Designing a nanobody against a DUF1905 protein

The target is a protein from Actinomycetes that contains DUF1905, a domain of unknown function. The binder is a nanobody, numbered sequentially along its chain.

Target sequence: MLIKFAAELWVWDARKSETWTFVTLPEDASEEIHELSEGLRRGFGSLRVRATIGTSKWTTSIFPGNGGKAYALPVKRAIRTAQSLDVGDVATVTVELIDI

Starting nanobody: QVQLQESGGGLVQPGGSLRLSCAASGDTFLILGVGWYRQSPGKQRELVATIWLFGGTKHVYSVKGRFTISRENAKNAWYLQMNSLKPEDTGVYYCHARLLDEGESWGQGTQVTVSS

Co-folded model of the target and the binder:
Amino acid sequence: MLIKFAAELWVWDARKSETWTFVTLPEDASEEIHELSEGLRRGFGSLRVRATIGTSKWTTSIFPGNGGKAYALPVKRAIRTAQSLDVGDVATVTVELIDI
Amino acid sequence: QVQLQESGGGLVQPGGSLRLSCAASGDTFLILGVGWYRQSPGKQRELVATIWLFGGTKHVYSVKGRFTISRENAKNAWYLQMNSLKPEDTGVYYCHARLLDEGESWGQGTQVTVSS
């Protein structure tokens, strides 16, 4: 399953000394992913994905985001630096589910 | 690096309750989510429940309604409240953390024994 979407980078700042940057997957795509994961689950609750932004590709996991309706995707600093992205910018993101 | 330590296991009669605790130390800001796993004798380690950074939880069907995962952010601690315990719940319970850098950490485990 492969999903392409535009999303704003947002920050989680609960720990003060370390900021986490995320994008949120669309709700309809997130619901479809959740239903697939429930039917094919092999143990741990996170979903592994291959993510793409611009020329950057990496493997990470998605997990339930704030409010519980949509998955959050971490966008680590190395990716943000490579793609010249800051909090508040909109990125075009491709997510491919792996090992589902 | 993240270190996890479980506590709260013990011997309990069927129908009883226990509360497991998982305390984290080290680079705890890396923790995206925590899960409780259990391993019964002769069986593979299996997921019991998970809780994620933003509070979303999941419990496997066999414990739904009986077990509740929770966390206390101020203490970097996670809990598994286990009610209506059955002999089938016997095993070693492990705390597991999924980390932002795709790493993971496991505790050493705490024994839970449900015996009449």

The target's site combines aromatic strand residues (W10, W12, W20, F22 and F63) with loops around F44 and G65, and charged residues such as R15, E18 and R48. All structures and effects on binding here come from a prediction model, and none is measured. Each design is built on the baseline, the best design so far, which is initially the starting nanobody. Edits always name binder residues.

The first design is F29→V/G56→A. In CDR1, F29 rests against target R15 and E18 and makes a backbone hydrogen bond to target W20, while G56 in CDR2 has no lasting contact. Scoring the pair suggests better binding, and it becomes the baseline. V29 loses those contacts, and A56 merely brushes target P64, G65 and G68. The contacts do not explain the gain, though the ring at 29 appears dispensable.

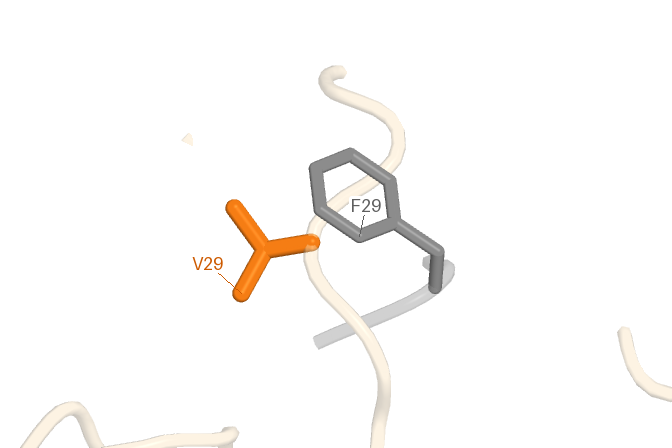
F29→V with the old binder overlaid on the new pose, the old side chain gray and the new orange; target residues, blue in these close-ups, are too distant to be drawn here. Dashes in these pictures mark polar contacts in a single prediction; the description keeps to bonds found in a majority of the models.

Next comes L30→G/L32→I/F54→L/R98→E. In CDR1, L30 touches target W20 and L32 touches target F63. F54 in CDR2 nestles among target W10, W12, F22, F63, G65 and N66, and R98 in CDR3 meets target F44 and S46. The model expects binding to rise, and all four edits carry forward. L54 keeps every partner but N66, and E98 keeps both despite the reversed charge. As G30 withdraws from target W20, binder I32 and L53 reach it, while binder L100 gains target S61 and a backbone hydrogen bond to target R48. The aliphatic side chains may fit the rings more closely, but no single edit can take the credit.

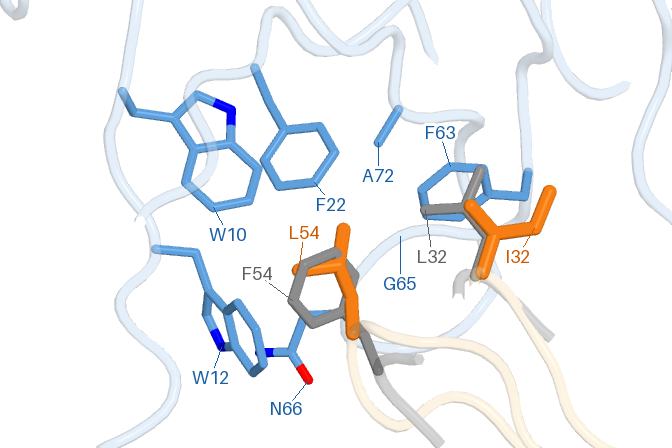
F54→L and L32→I, with target W10, W12, F22 and F63.

In I32→V/T50→L/E98→D/L100→T, I32 starts against target W20 and F63, T50 and E98 against target F44, and L100 against target W20, S61, P74 and R48. Predicted affinity is lower, so the baseline stays. V32 and L50 keep their partners, but T100 retains only W20, and both D98 and binder W52 lose target F44. Shorter side chains probably leave hydrophobic surface uncovered.

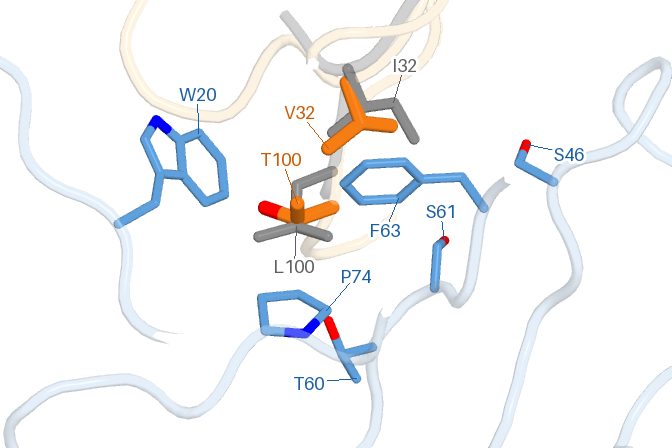
L100→T and I32→V, with target W20, S61, F63 and P74.

L54→Y/E98→Q changes the leucine in the target's aromatic cluster and the glutamate that hydrogen-bonds to target S46. Placed in the baseline, it shifts predicted binding sharply downward and is dropped. The model finds no reliable arrangement for the complex. Since phenylalanine was accommodated at 54, tyrosine's hydroxyl is a suspect, although Q98 may contribute.

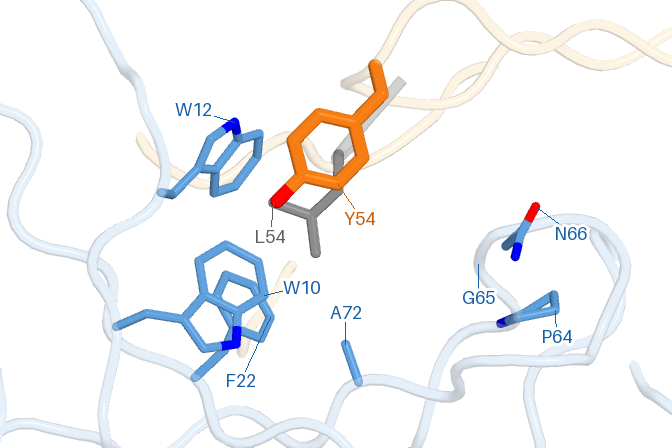
L54→Y, with target W10, W12, F22 and P64.

Now take G33→L/L53→E/E98→H/E104→Q. G33 grazes target F44, L53 lies against target W12, W20 and F63, E98 meets target F44 and S46, and E104 skims target R42. Relative to the baseline, the predicted association is much weaker, and the design is discarded. The binder shifts. L33 and H98 reach target F63, Q104 has no steady partner, E53 keeps only W20, and binder W52 loses target F44 and G45. A charge among the rings and extra bulk at 33 are both plausible causes.

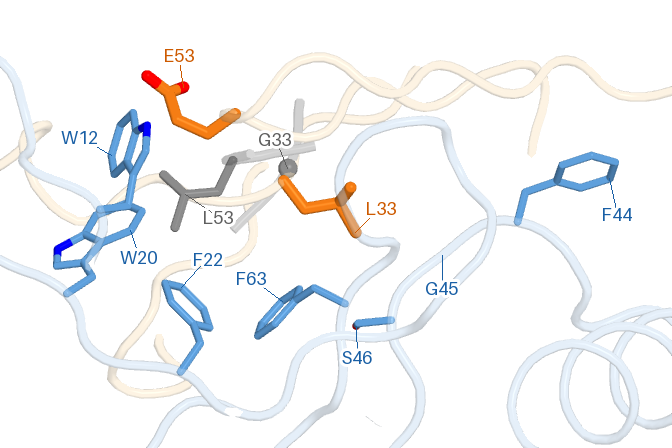
L53→E and G33→L, with target W12, W20, F44 and F63.

T50→L/L53→W enlarges two CDR2 residues, one touching target F44 and the other target W12, W20 and F63. Scoring suggests far poorer binding, and neither edit is kept. The binder cannot be placed with confidence. L50 kept its contact in an earlier design, so suspicion leans toward the indole at 53, which may be too large.

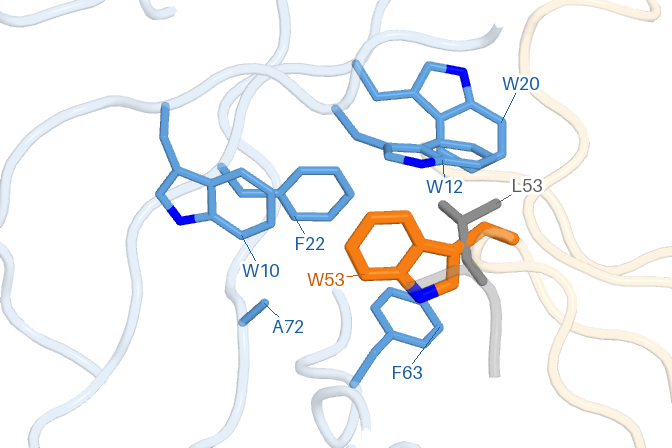
L53→W, with target W12, W20, F22 and F63.

In G33→L/V34→W/L100→D/G103→D, G33 and V34 begin at the fringe of target F44, L100 covers target W20 and P74, and G103 has no regular partner. The model expects binding to fall steeply, so the baseline stands. No dependable complex emerges. Aspartate is a poor match for a tryptophan and a proline, and V34 usually points into a nanobody's core, where tryptophan could disturb the fold.

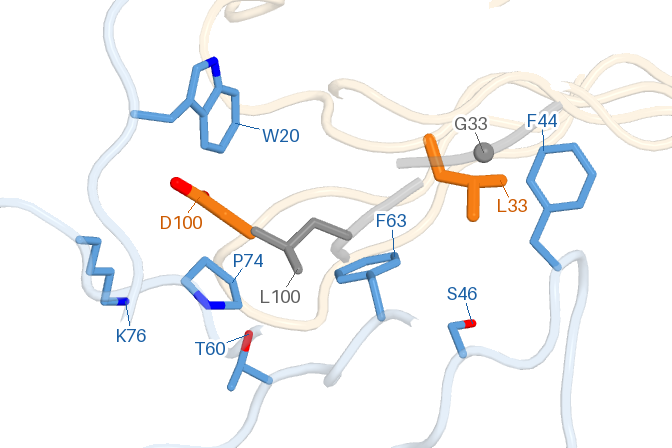
L100→D and G33→L, with target W20, F44, F63 and P74.

V29→F/L53→R restores the ring where V29 now brushes target E18, and replaces the leucine against target W12, W20 and F63. Predicted affinity is lower than the baseline's, and the pair is set aside. Yet F29 contacts target E18 and W20, and R53 keeps all the leucine's partners while adding a salt bridge to E18. The cost of partly burying a charge may outweigh that bridge, or F29 may be responsible. More contacts need not mean a better design.

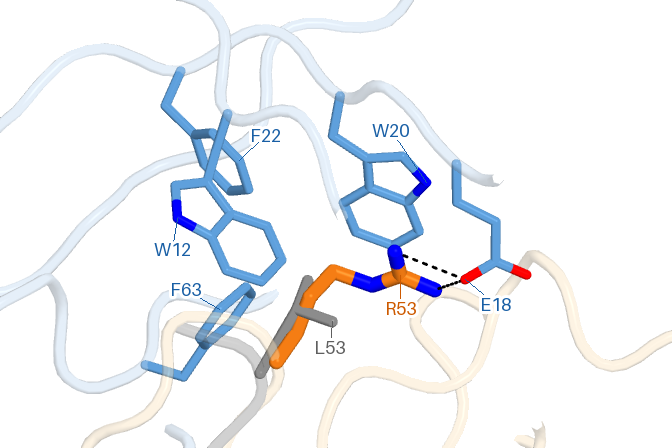
L53→R, with target W12, E18, W20 and F63.

T50→E/L54→N alters the threonine against target F44 and the leucine among the target's rings. In the baseline it moves predicted binding strongly in the unfavorable direction and is not retained. The binder's placement becomes uncertain. Both new side chains would probably give up water for aromatic surfaces that offer little hydrogen bonding in return.

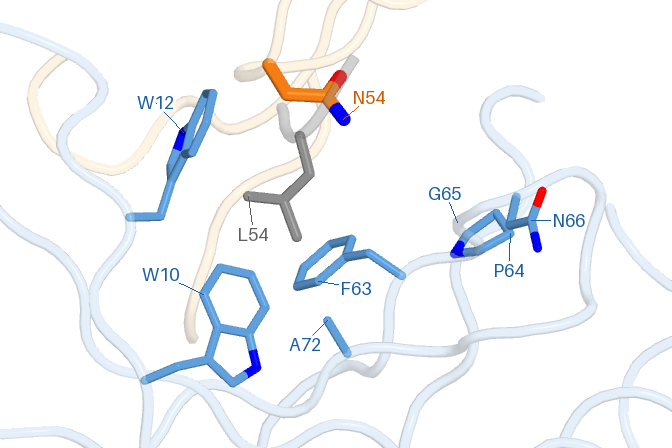
L54→N, with target W10, W12, F63 and G65.

L54→W/L100→F puts rings in place of two leucines, one in the cluster around target W10 and F63, the other on target W20 and P74. The predicted association weakens greatly, leaving the baseline unchanged. W54 hydrogen-bonds to the backbone of target P64 but loses W10 and F63. F100 gains target F22 but loses S61 and R48. Binder I32 and L53 also lose target W20 and F63 respectively, suggesting that the added bulk displaces its neighbors.

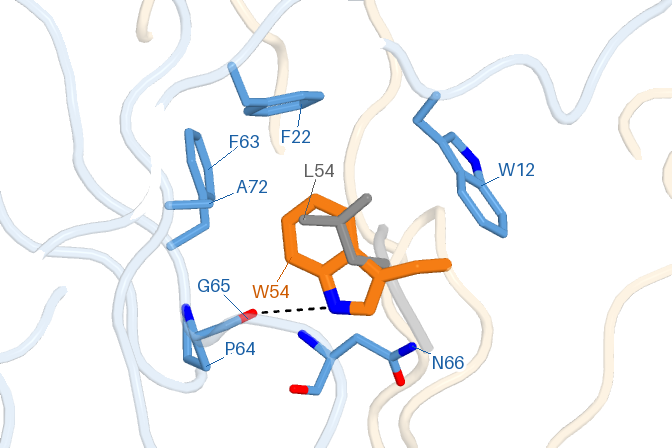
L54→W, with target W12, F22, F63 and P64.

I32→L/G103→L swaps the isoleucine on target W20 and F63 for its isomer and adds a side chain at a CDR3 glycine with no steady contact. Scoring suggests much poorer binding, and the pair is rejected. L32 keeps both partners and L103 finds none, but binder L100 loses target S61 and R48. Since earlier baselines carried L32, one reading is that CDR3 needs glycine's flexibility at 103 to position L100.

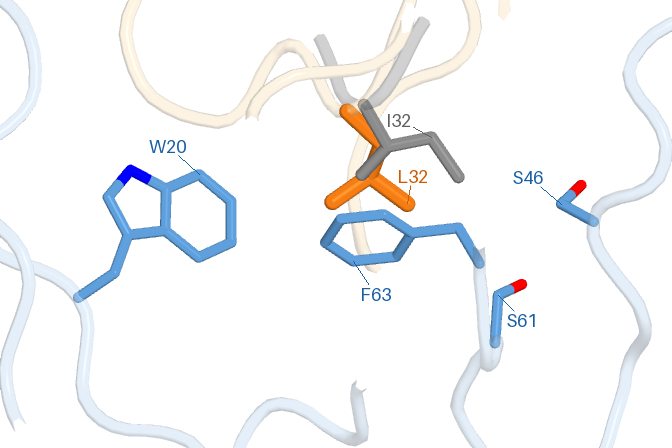
I32→L, with target W20, S46, S61 and F63.

Consider I32→T/G33→Y/W52→L/L53→F. I32 and L53 share target W20 and F63, G33 grazes target F44, and W52 spans target F44, G45, F63 and P64. The model expects a large fall in binding, and nothing carries forward. It cannot settle on a binding arrangement. Leucine is unlikely to cover as much as the broad indole at 52, but the four edits cannot be disentangled.

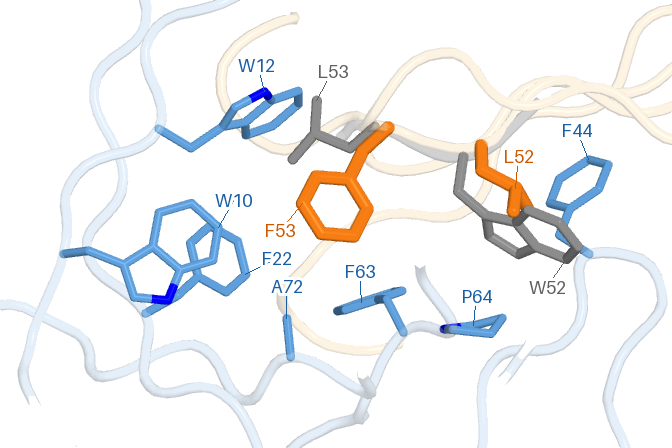
L53→F and W52→L, with target W12, F22, F44 and F63.

A56→G/H96→F removes the methyl group near target P64, G65 and G68 and replaces the CDR3 histidine lying against target F44. Predicted affinity is far lower, so the baseline holds. The modelled complex is too uncertain to interpret. The starting nanobody docked with G56, which points tentatively to the loss of histidine's polar ring at 96.

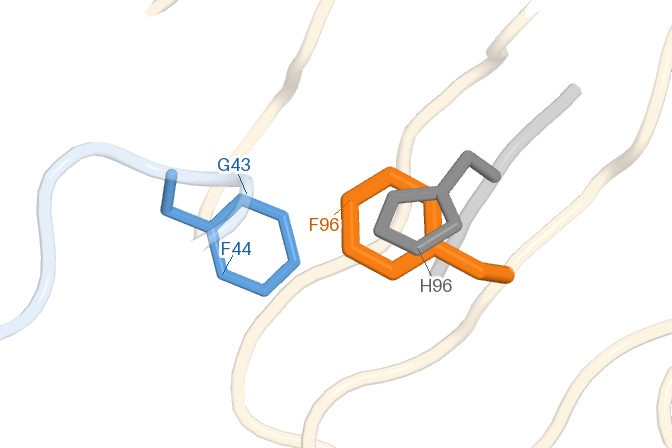
H96→F, with target G43 and F44.

G33→A/L99→F changes the glycine that skims target F44 and a CDR3 leucine with no lasting contact. Placed in the baseline, it shifts predicted binding favorably, and this design becomes the new baseline. Neither new residue steadily touches the target. Instead, binder G30 gains a backbone hydrogen bond to target E18, and binder W52 a hydrogen bond to target S46. The benefit is probably indirect, through the shape or stiffness of the loops.

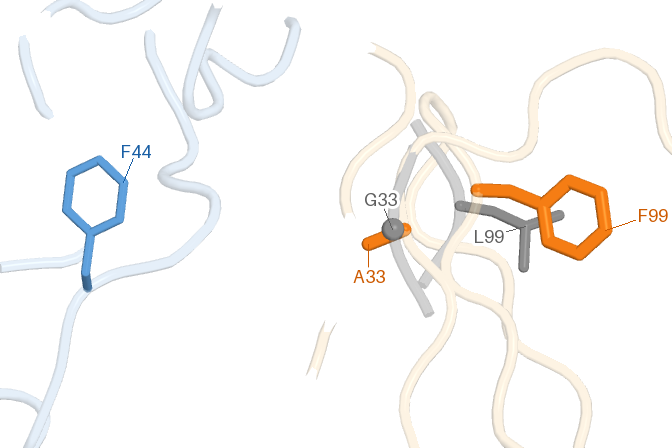
G33→A and L99→F, with target F44.

In A56→T/L100→G, A56 starts at the edge of the target loop around G65, and L100 lies on target W20, S61 and P74. Relative to the baseline, the predicted association is far weaker, and both edits are dropped. T56 touches target P64 and hydrogen-bonds to the backbone of G65 and G68, while G100 keeps only its backbone bond to target R48. The new polar contacts apparently cannot replace the leucine's packing.

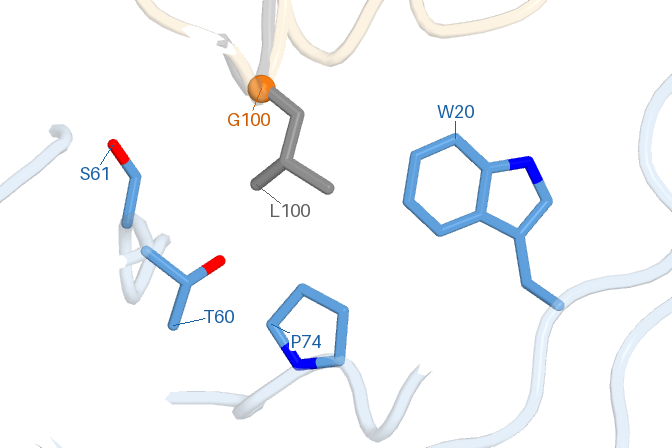
L100→G, with target W20, T60, S61 and P74.

T28→R/I32→Y/L54→D/K58→N involves T28, which brushes target E18, I32 on target W20 and F63, L54 in the aromatic cluster, and K58 against target F44. Scoring suggests far poorer binding, so the baseline remains. The binder moves. D54 trades the rings for a hydrogen bond to the backbone of target N66, Y32 leaves target W20 for F44 and P64, and N58 loses contact. R28 touches target E18 but approaches the like charge of R15. Lost hydrophobic burial and repulsion probably both matter.

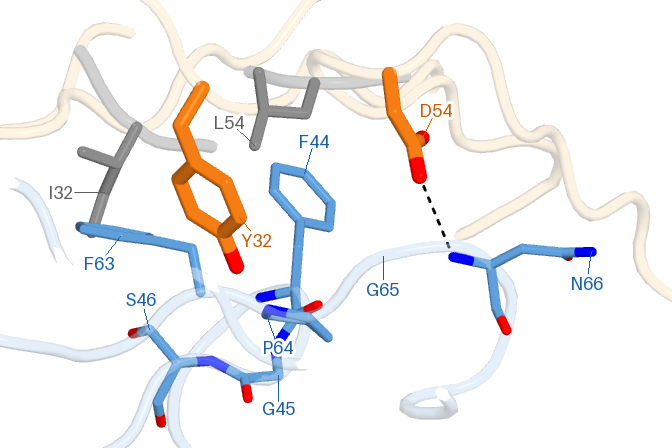
L54→D and I32→Y, with target F44, F63, P64 and N66.

L54→I/L100→R again edits the leucines in the target's aromatic cluster and on target W20 and P74. The model expects binding to drop sharply, and neither edit is adopted. I54 loses target W12 and gains N66. R100 keeps W20 and P74, but its backbone bonds to target S61 instead of R48, and binder R71 comes close to target R15. Isoleucine's different branching and the unfavorable placement of positive charges could each contribute.

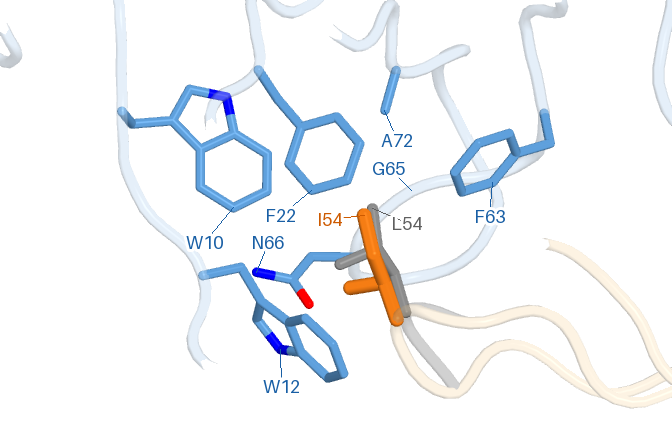
L54→I, with target W10, W12, F22 and F63.

L53→P/L54→I changes the adjacent leucines that together cover target W10, W12, W20, F22 and F63. Predicted affinity is much lower, and the baseline is kept. No trustworthy placement results. Proline restricts the backbone and may distort the CDR2 tip that presents both side chains.

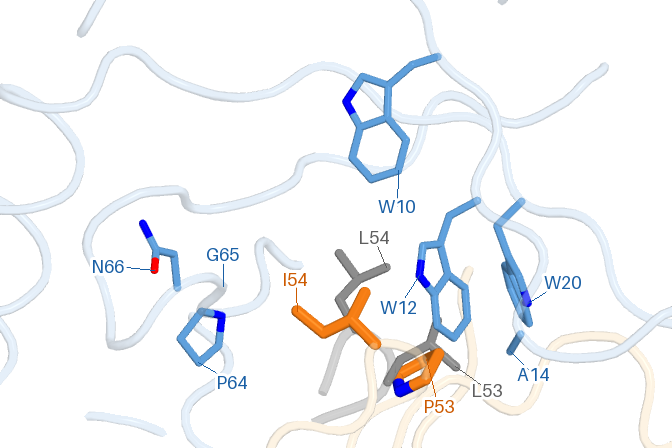
L54→I and L53→P, with target W10, W12, W20 and P64.

The best design overall carries F29→V/L30→G/L32→I/G33→A/F54→L/G56→A/R98→E/L99→F. It is predicted to bind far better than the start, with a confidently modelled interface.

Final nanobody: QVQLQESGGGLVQPGGSLRLSCAASGDTVGIIAVGWYRQSPGKQRELVATIWLLGATKHVYSVKGRFTISRENAKNAWYLQMNSLKPEDTGVYYCHAEFLDEGESWGQGTQVTVSS

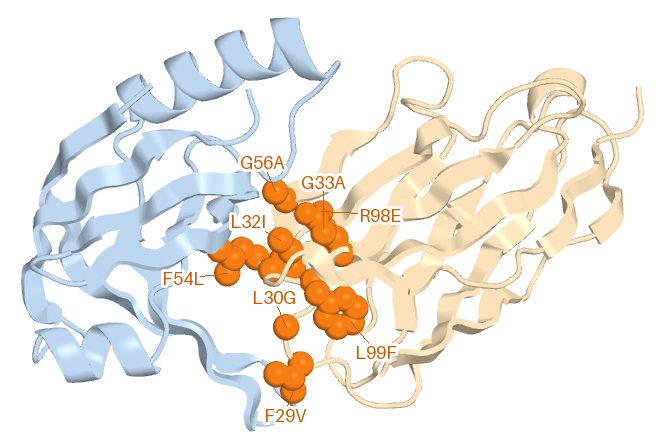
The whole final complex, with the target pale blue, the binder pale orange and side chains that differ from the start as orange spheres.

For this target, the predictions favor medium-sized aliphatic side chains against its aromatic rings. Binder I32 and L53 share target W20 and F63, L54 sits among target W10, W12, F22 and F63, and L100 covers target W20 and P74. Binder W52 provides a broad ring across target F44, G45, F63 and P64. Polar contacts complete the interface, with the binder's G30 backbone bonding to target E18, W52 to target S46, and both the L100 backbone and the E102 carboxylate to target R48. The favored design also has small residues at binder positions 29, 30, 33 and 56, and retains H96 and G103.

The predictions disfavor charged, polar or oversized replacements at binder positions 53, 54 and 100, shortening at 100, bulk at 33, and positive charge near target R15. Because every design combines edits, these preferences are inferences from recurring patterns. The most useful one is to preserve the hydrophobic fit first, since designs that trade it for hydrogen bonds are predicted to bind worse.